The target, chemotaxis protein CheW: MDISLRSDDQLLEIIAFMLHDQQFCVRTISIREIRGWGPVTPLPHTPPEVMGVMNLRGSVIPIVDLAIKLEMPPAQTTERSAIVVTHVRGRTIGLMVDRVSDILSVSASDLQAVPAAAGLSTSGYAEGIFARGKDMICFLNLDGIFASNAAEAWEDVA

The starting design, an 82-residue minibinder: SYKPKTKNEGRIRVPNLLARLRVLEEKEEDDEEDEEEKREIKKEIREILKTGRGQSEYFVGVESDEELDEAIERYFEEVRRQ

Predicted structure:
Amino acid sequence: MDISLRSDDQLLEIIAFMLHDQQFCVRTISIREIRGWGPVTPLPHTPPEVMGVMNLRGSVIPIVDLAIKLEMPPAQTTERSAIVVTHVRGRTIGLMVDRVSDILSVSASDLQAVPAAAGLSTSGYAEGIFARGKDMICFLNLDGIFASNAAEAWEDVA
Amino acid sequence: SYKPKTKNEGRIRVPNLLARLRVLEEKEEDDEEDEEEKREIKKEIREILKTGRGQSEYFVGVESDEELDEAIERYFEEVRRQ
């Protein structure tokens, strides 16, 4: 029996979501929960992408407008908006997204690289792109996106 | 078609379009719909590049369709190395 055919590294479980007209994803193993958009408590002196904090089962976590973090126009909150609660760089962060699309199982071999000189990798935003039929899904590198240590002030809220 | 409003939207959109284009280019048999989609993808890439919002080292100085095709092929060569 060839054990390599059963490696978890060949299949990824991802959650796909929208920011504006573009689709993104992260691994479901990075996600603590997904919940509907709700009120957050704003905080002074936080980076622009930090919308505020939310109490999640007794823990206070920062809520980040992911579109702003990716330097896209700010998200528009609607009844479809969601908070994807993730674990990144040792912290729990809520990511506000325009809507959740689907949970998918994809092959790691279907991930197309993005060359470093293309600009997308330079900012640390993405690990690659899944092209699934007409769906183009950008696989986000959350550790790269949140690599800035100067912004760890929002970590002190918890 | 989608029109990026910020530089990073373009830097995300162009690689997405290239990923789809690569799938279409690697199909064994194309139909007319596939060929039209390839043309529309290249048109969208060109429009985004004109705004400066999707620029990268691969597309510096691209002005003609032939130059775009050459830049795309260099991009795909780098994708294949990884």

The site on CheW centred on a nonpolar patch around Phe24, Leu70, Leu120, Ile129, Met136 and Cys138, bordered by Gln22, a loop from Glu71 to Pro73 and a stretch from Gln112 to Ala118. The binder laid its first helix across the patch, its N-terminal loop against target Pro73, and a later loop and its third helix around target Pro115. Every structure and outcome here was computed, and nothing was measured. Each step altered the working design, the best found up to that point.

The first step put glutamine in place of Glu9 and leucine in place of Val23, both in the first helix, and according to the model this likely diminished binding. Gln9 stayed against target Met72 and Pro73 but lost the backbone hydrogen bond to target Gln22, while the larger Leu23 still only grazed CheW.

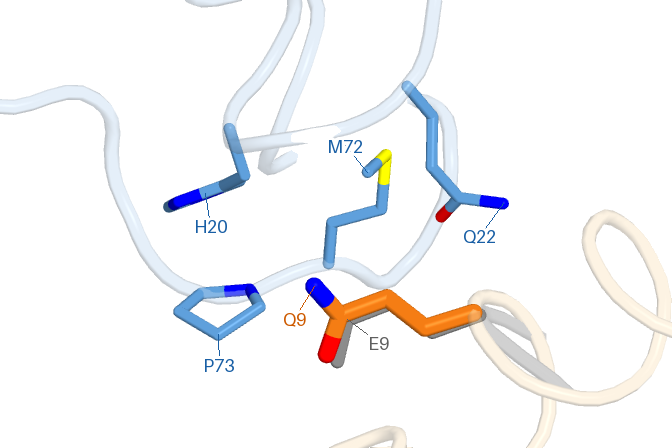
Glutamine in place of Glu9 near target Gln22, Met72 and Pro73, with the old side chain gray, the new one orange and target residues blue. These views use one predicted model apiece and draw its polar contacts as dashes; some don't hold up in repeat predictions, and the text doesn't count them.

For methionine in place of Thr6, glutamine in place of Ile12 and phenylalanine in place of Val23, predicted binding moved sharply downward. No reliable complex emerged. Thr6 had hydrogen-bonded to the backbone of target Glu71, and Ile12 had rested on target Phe24 and Leu120, so losing a hydroxyl and burying an amide were both plausible costs.

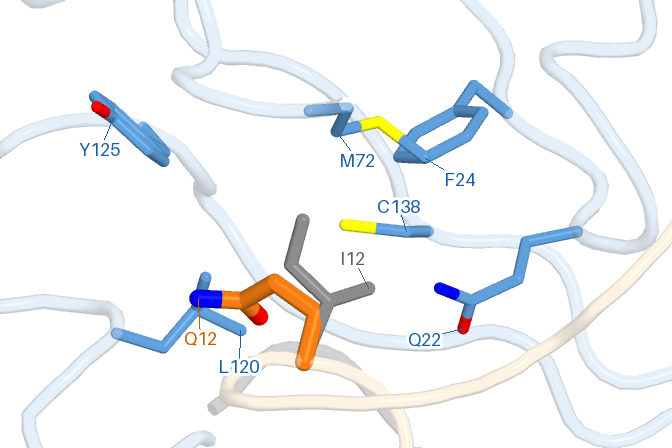
Glutamine in place of Ile12, overlaid on the earlier pose near target Phe24 and Leu120.

When the binder took on asparagine in place of Lys5 and aspartate in place of Glu57, the result was a large predicted loss of binding. The original loop residues had touched target Pro73 and Ala117, respectively. These peripheral contacts hardly explained why the variant could not be placed with confidence.

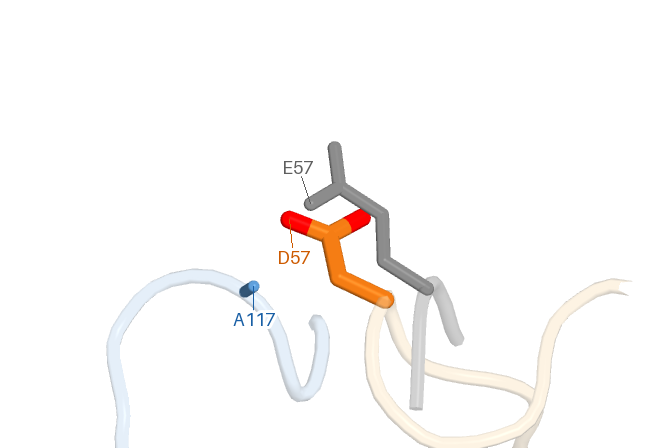
Aspartate in place of Glu57, overlaid on the earlier pose beside target Ala117.

Carrying phenylalanine in place of Ile12 and methionine in place of Asn16, the binder was predicted to bind better. Phe12 kept target Phe24 and reached Leu70 and Cys138. Met16, a helical turn away, gave up a hydrogen bond to target Gln22 but also met Phe24 and Cys138. Fuller coverage of the nonpolar patch probably outweighed that bond, and both substitutions entered the working design.

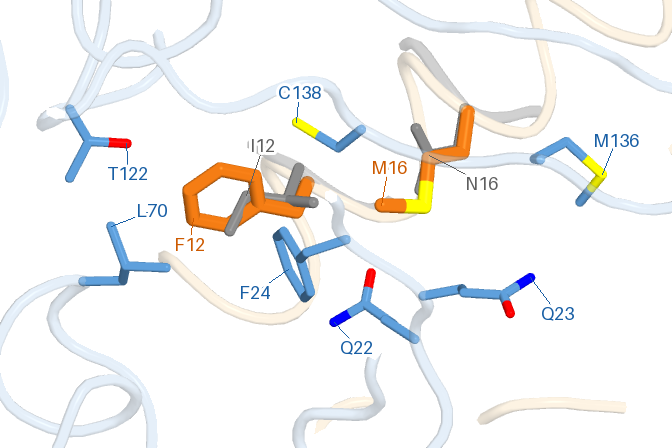
Phenylalanine and methionine in place of Ile12 and Asn16, near target Phe24, Leu70, Met136 and Cys138.

With aspartate in place of both Met16 and the terminal Gln82, the complex was expected to form far less readily. No dependable pose was found. Gln82 had only leaned on target Ala113, so the likelier cause was a charge where methionine had lain against target Phe24 and Met136.

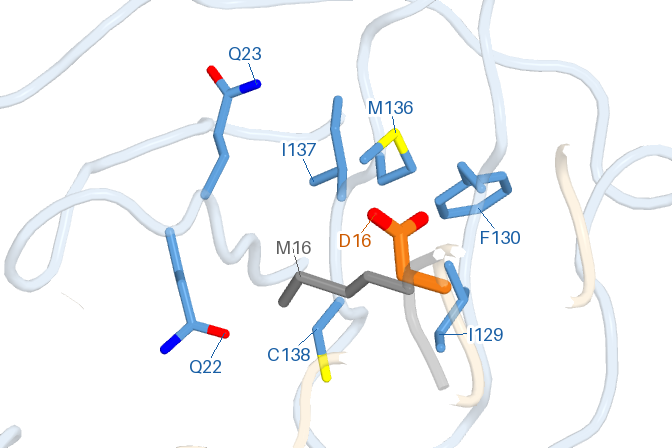
Aspartate in place of Met16, overlaid on the earlier pose near target Ile129, Met136 and Cys138.

By the model's account, glutamine in place of Glu9, leucine in place of Val23 and asparagine in place of Ser56 likely left binding about unchanged. Leu23 settled on target Ala131 and Asn56 stayed on target Ala118, but position 9 left target Pro73 and binder Asn8 lost a hydrogen bond to target Glu71. The changes may have cancelled, and none was kept.

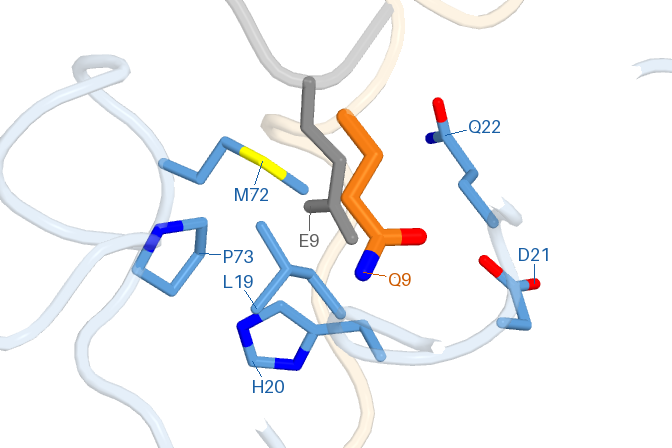
Glutamine in place of Glu9, beside target Asp21, Gln22 and Pro73.

For just glutamine in place of Glu9 and leucine in place of Val23, the predicted direction was upward. Gln9 now hydrogen-bonded to target Gln22 through both side chain and backbone, and Leu23 reached target Met136. The pair was carried forward. It had been unfavorable before Phe12 and Met16 arrived, which suggested that its value depended on how the helix was seated.

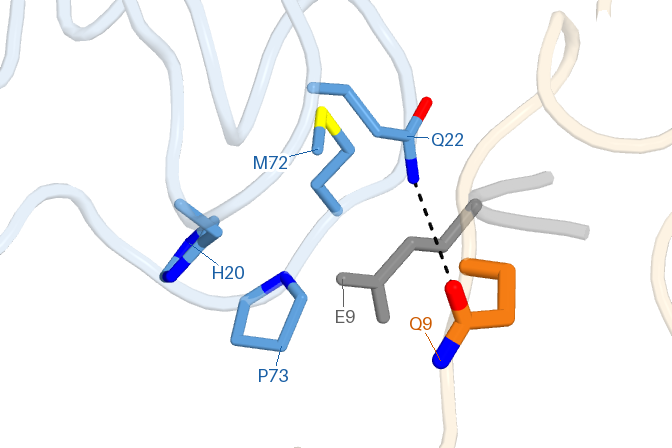
Glutamine in place of Glu9, with target His20, Gln22, Met72 and Pro73.

Giving the binder tryptophan in place of Lys5 and phenylalanine in place of Ser56 brought a predicted loss of binding. Trp5 merely brushed target Asp21 and Gln22, while position 56 moved from target Ala118 to Leu120. Binder Arg11 lost its backbone hydrogen bond to target Leu70, so the bulky loop residues may have disturbed the helix.

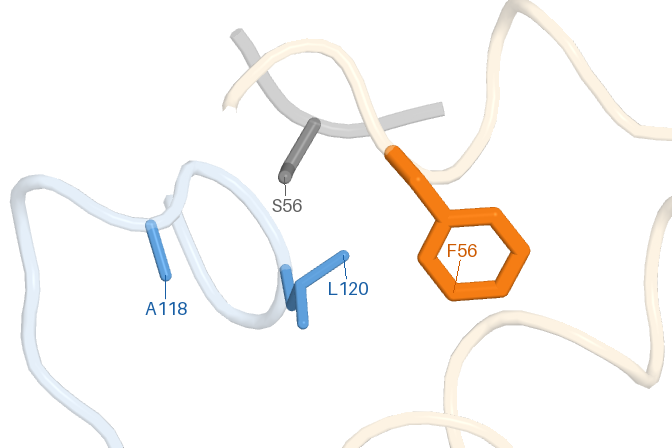
Phenylalanine in place of Ser56, near target Ala118 and Leu120.

Bearing isoleucine in place of Val14, asparagine in place of Met16 and isoleucine in place of Ala19, the binder was predicted to bind far worse. Asn16 retained target Met136 but not Ile129, Ile137 or Cys138. Ile19 touched more of CheW yet lost the backbone hydrogen bond to target Gln112, and position 14 made no lasting contact. The pose shifted, perhaps because bulk had been removed over the patch and added where the helix lay close.

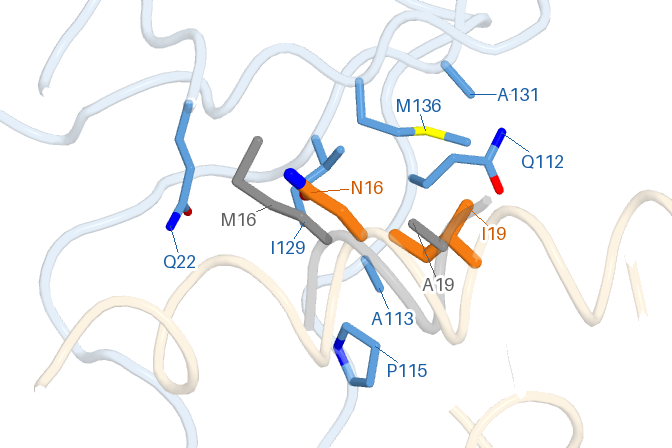
Asparagine and isoleucine in place of Met16 and Ala19, near target Gln112, Ile129 and Met136.

With alanine in place of Pro15, lysine in place of Arg22 and asparagine in place of Ser56, the complex was expected to form more readily. Ala15 scarcely reached CheW, Lys22 touched target Gln112 without arginine's hydrogen bond, and Asn56 remained on target Ala118. Elsewhere, binder Thr6 regained its hold on target Glu71 to Pro73. Removing a proline may have relaxed the first helix, although that was not tested alone. All three joined the working design.

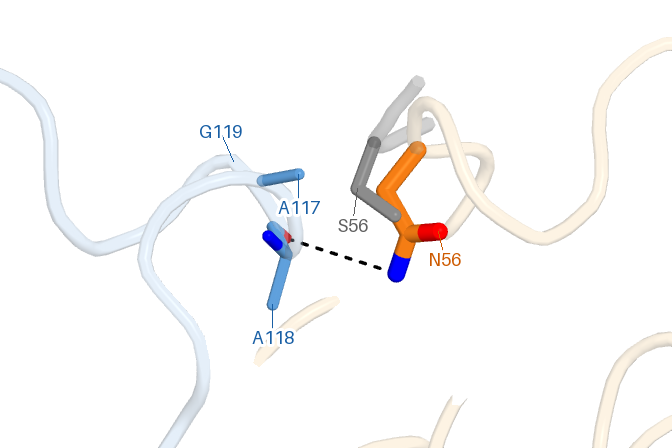
Asparagine in place of Ser56, beside target Ala117, Ala118 and Gly119.

The model indicated that aspartate in place of both Ala15 and Glu57, with isoleucine in place of Tyr75, likely weakened binding. Asp15 hydrogen-bonded to target Thr122 but brought a charge beside nonpolar Val114. Asp57 lost the backbone hydrogen bond to target Ala117, and position 75 moved from target Pro115 to Ala117. The new bonds apparently did not repay these costs.

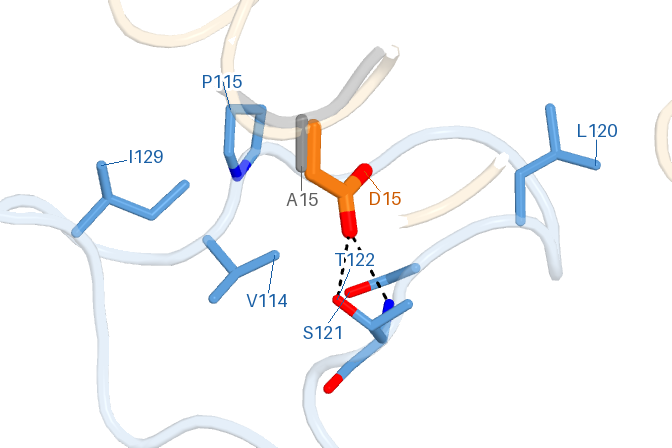
Aspartate in place of Ala15, near target Val114, Leu120 and Thr122.

For serine in place of Thr6 and isoleucine in place of Val62, predicted binding went down. Ser6 preserved threonine's contacts and loop position 62 stayed off the interface, so neither explained the result directly. Binder Lys5, Lys22 and Asn56 did lose their contacts at the rim.

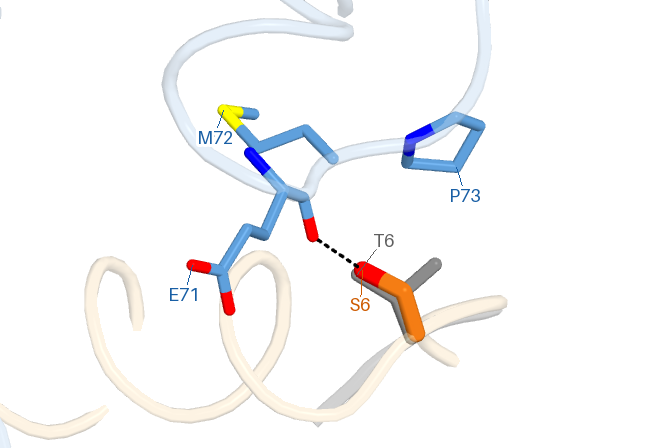
Serine in place of Thr6, beside target Glu71, Met72 and Pro73.

Once the binder took on arginine in place of Phe12, asparagine in place of Met16 and isoleucine in place of Ala19, the predicted result was a severe loss of binding. No credible pose remained. Phe12 had sat among target Phe24, Leu70, Met72, Leu120, Tyr125 and Cys138, a pocket presumably ill suited to a charge, and the other two substitutions had already featured in a large loss.

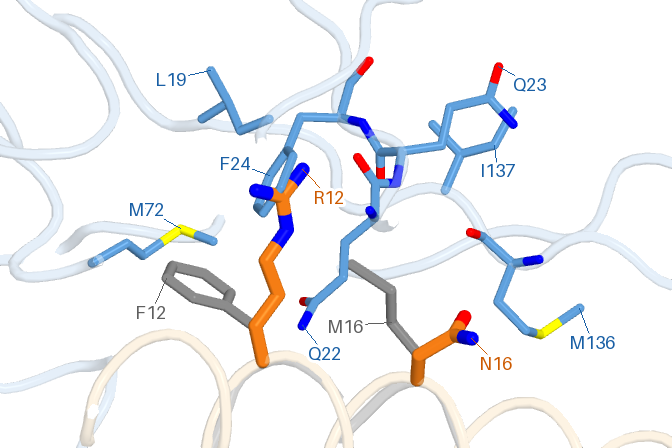
Arginine and asparagine in place of Phe12 and Met16, overlaid on the earlier pose near target Phe24, Met72 and Met136.

Carrying tyrosine in place of Phe12 and isoleucine in place of Ala15, the binder was predicted to bind much like the working design. Tyr12 kept the pocket contacts except target Tyr125, and Ile15 lay against target Val114, Leu120 and Ile129. The site seemed to tolerate another aromatic ring with a nonpolar neighbor, but neither was adopted.

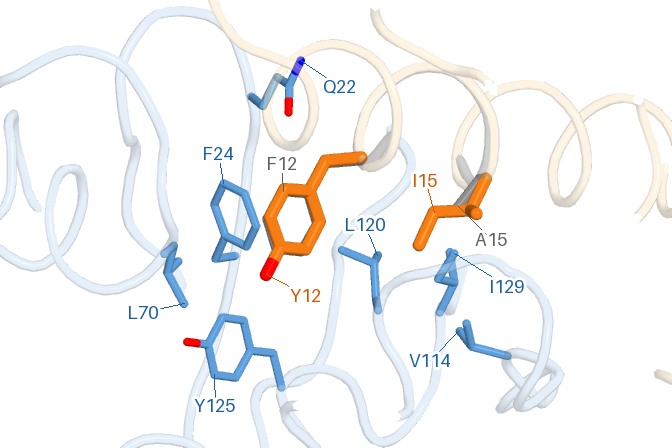
Tyrosine and isoleucine in place of Phe12 and Ala15, near target Phe24, Val114, Leu120 and Ile129.

With asparagine in place of Phe12 and tyrosine in place of Glu37, the complex was expected to form much less readily. Asn12 hydrogen-bonded to the backbone of target Leu70 instead of filling the pocket, and the binder shifted. Position 37, in the second helix, only skimmed target Lys134 before and after, making the missing ring the likelier cause.

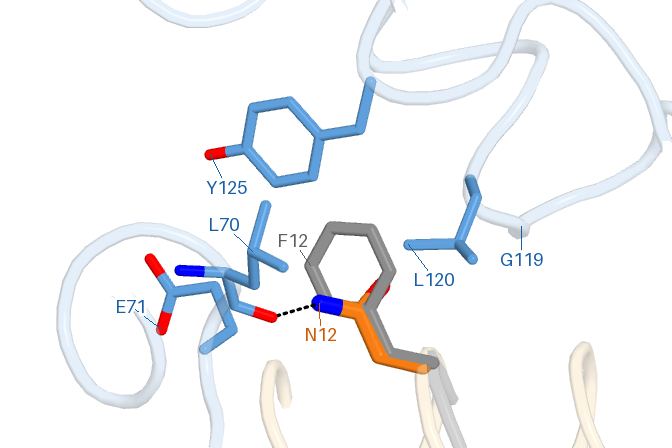
Asparagine in place of Phe12 near target Leu70, Leu120 and Tyr125, with the old binder overlaid on the new pose.

In the model, isoleucine in place of Phe12 and leucine in place of Glu57 likely reduced binding. Ile12 held target Phe24, Met72 and Leu120 but fell short of Leu70, Tyr125 and Cys138. Leu57 touched target Ala117 without the backbone hydrogen bond. A smaller, branched side chain appeared to fill the pocket only partly.

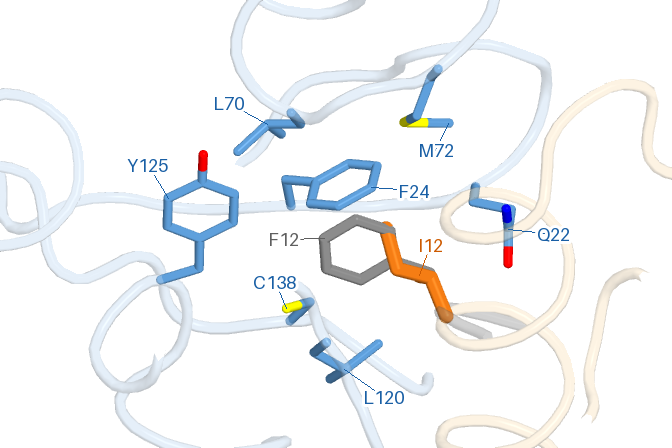
Isoleucine in place of Phe12, among target Phe24, Leu70, Met72 and Leu120.

For methionine in place of Phe12 and phenylalanine in place of Tyr75, the predicted direction was steeply downward. Met12 lost target Leu70, Met72 and Cys138, and binder Met16 came away from target Gln22 and Phe24. Since Phe75 still rested on target Pro115, the loss more probably came from exchanging a rigid ring for a flexible chain.

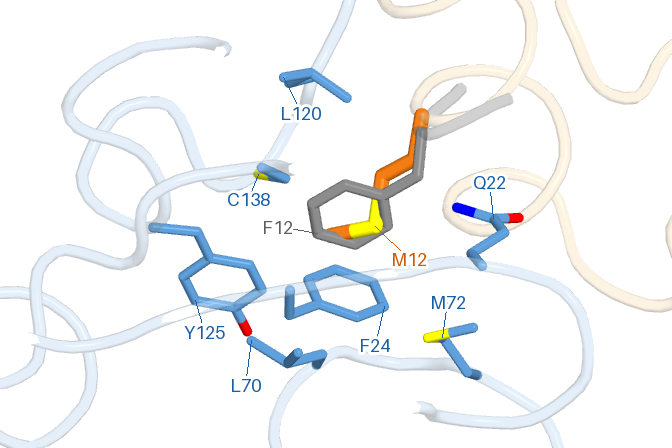
Methionine in place of Phe12, among target Phe24, Leu120, Tyr125 and Cys138.

Introducing leucine in place of both Thr6 and Glu57, with serine in place of Lys22, resulted in weaker predicted binding. Leu6 had no hydroxyl for the backbone of target Glu71, Ser22 hardly reached target Gln112, and Leu57 left target Ala117. Each loosened an edge of the interface, and any could have contributed.

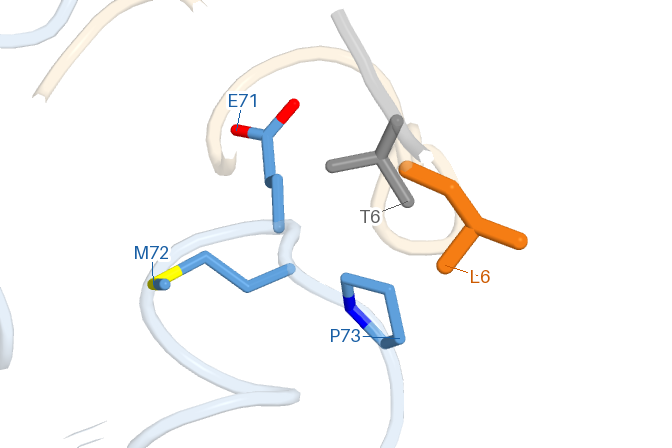
Leucine in place of Thr6, beside target Glu71, Met72 and Pro73.

Bearing arginine in place of Lys5, asparagine in place of Gln9 and aspartate in place of Glu33, the binder was predicted to bind worse. Arg5 gained a salt bridge to target Glu71, but the shorter Asp33 lost one to target Lys134. Hydrogen bonds from position 9 to target Gln22 and from Thr6 to target Glu71 also disappeared, probably tipping the balance.

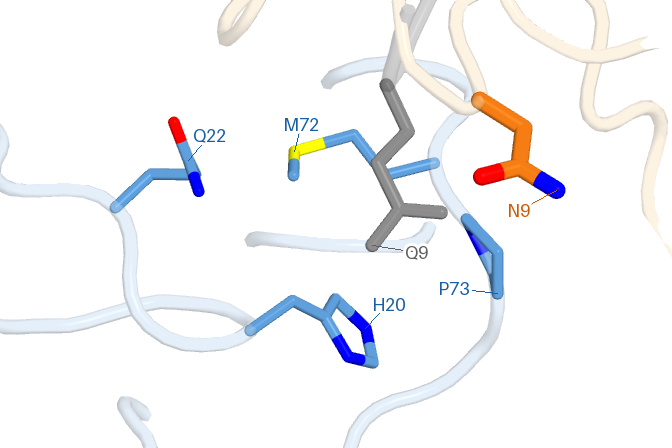
Asparagine in place of Gln9, near target Gln22, Met72 and Pro73.

The best design overall carried Gln9, Phe12, Ala15, Met16, Lys22, Leu23 and Asn56. Its interface was modelled with confidence, and it was predicted to bind far better than the start.

Its sequence: SYKPKTKNQGRFRVAMLLARLKLLEEKEEDDEEDEEEKREIKKEIREILKTGRGQNEYFVGVESDEELDEAIERYFEEVRRQ

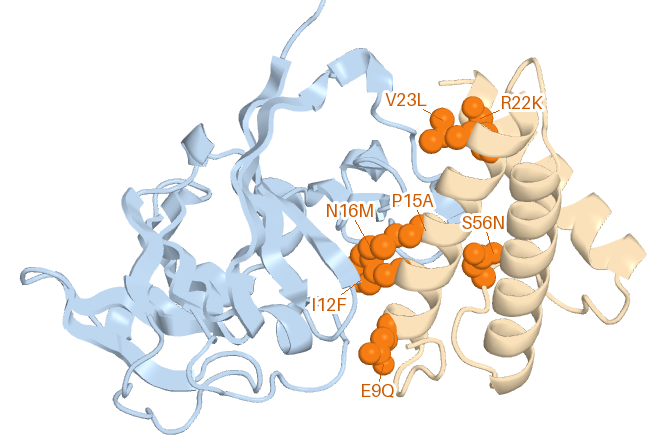
The whole final complex, with CheW pale blue, the binder pale orange and side chains that differ from the start as orange spheres.

Because substitutions always came in groups, the preferences of single positions remained inferences. Above all, the predictions favored a helix with an aromatic ring at binder position 12, in the pocket around target Phe24, and methionine at 16, against target Met136 and Cys138. Alanine at 19 and a nonpolar residue other than proline at 15 suited that core. At the rim, they favored threonine at 6 for the backbone of target Glu71, glutamine at 9 with leucine at 23 once the core was in place, and glutamates at 33 and 57 for target Lys134 and Ala117. They disfavored designs with charged or small polar residues at 12 or 16, large aromatics at loop positions 5 and 56, or rim side chains too short to reach their partners.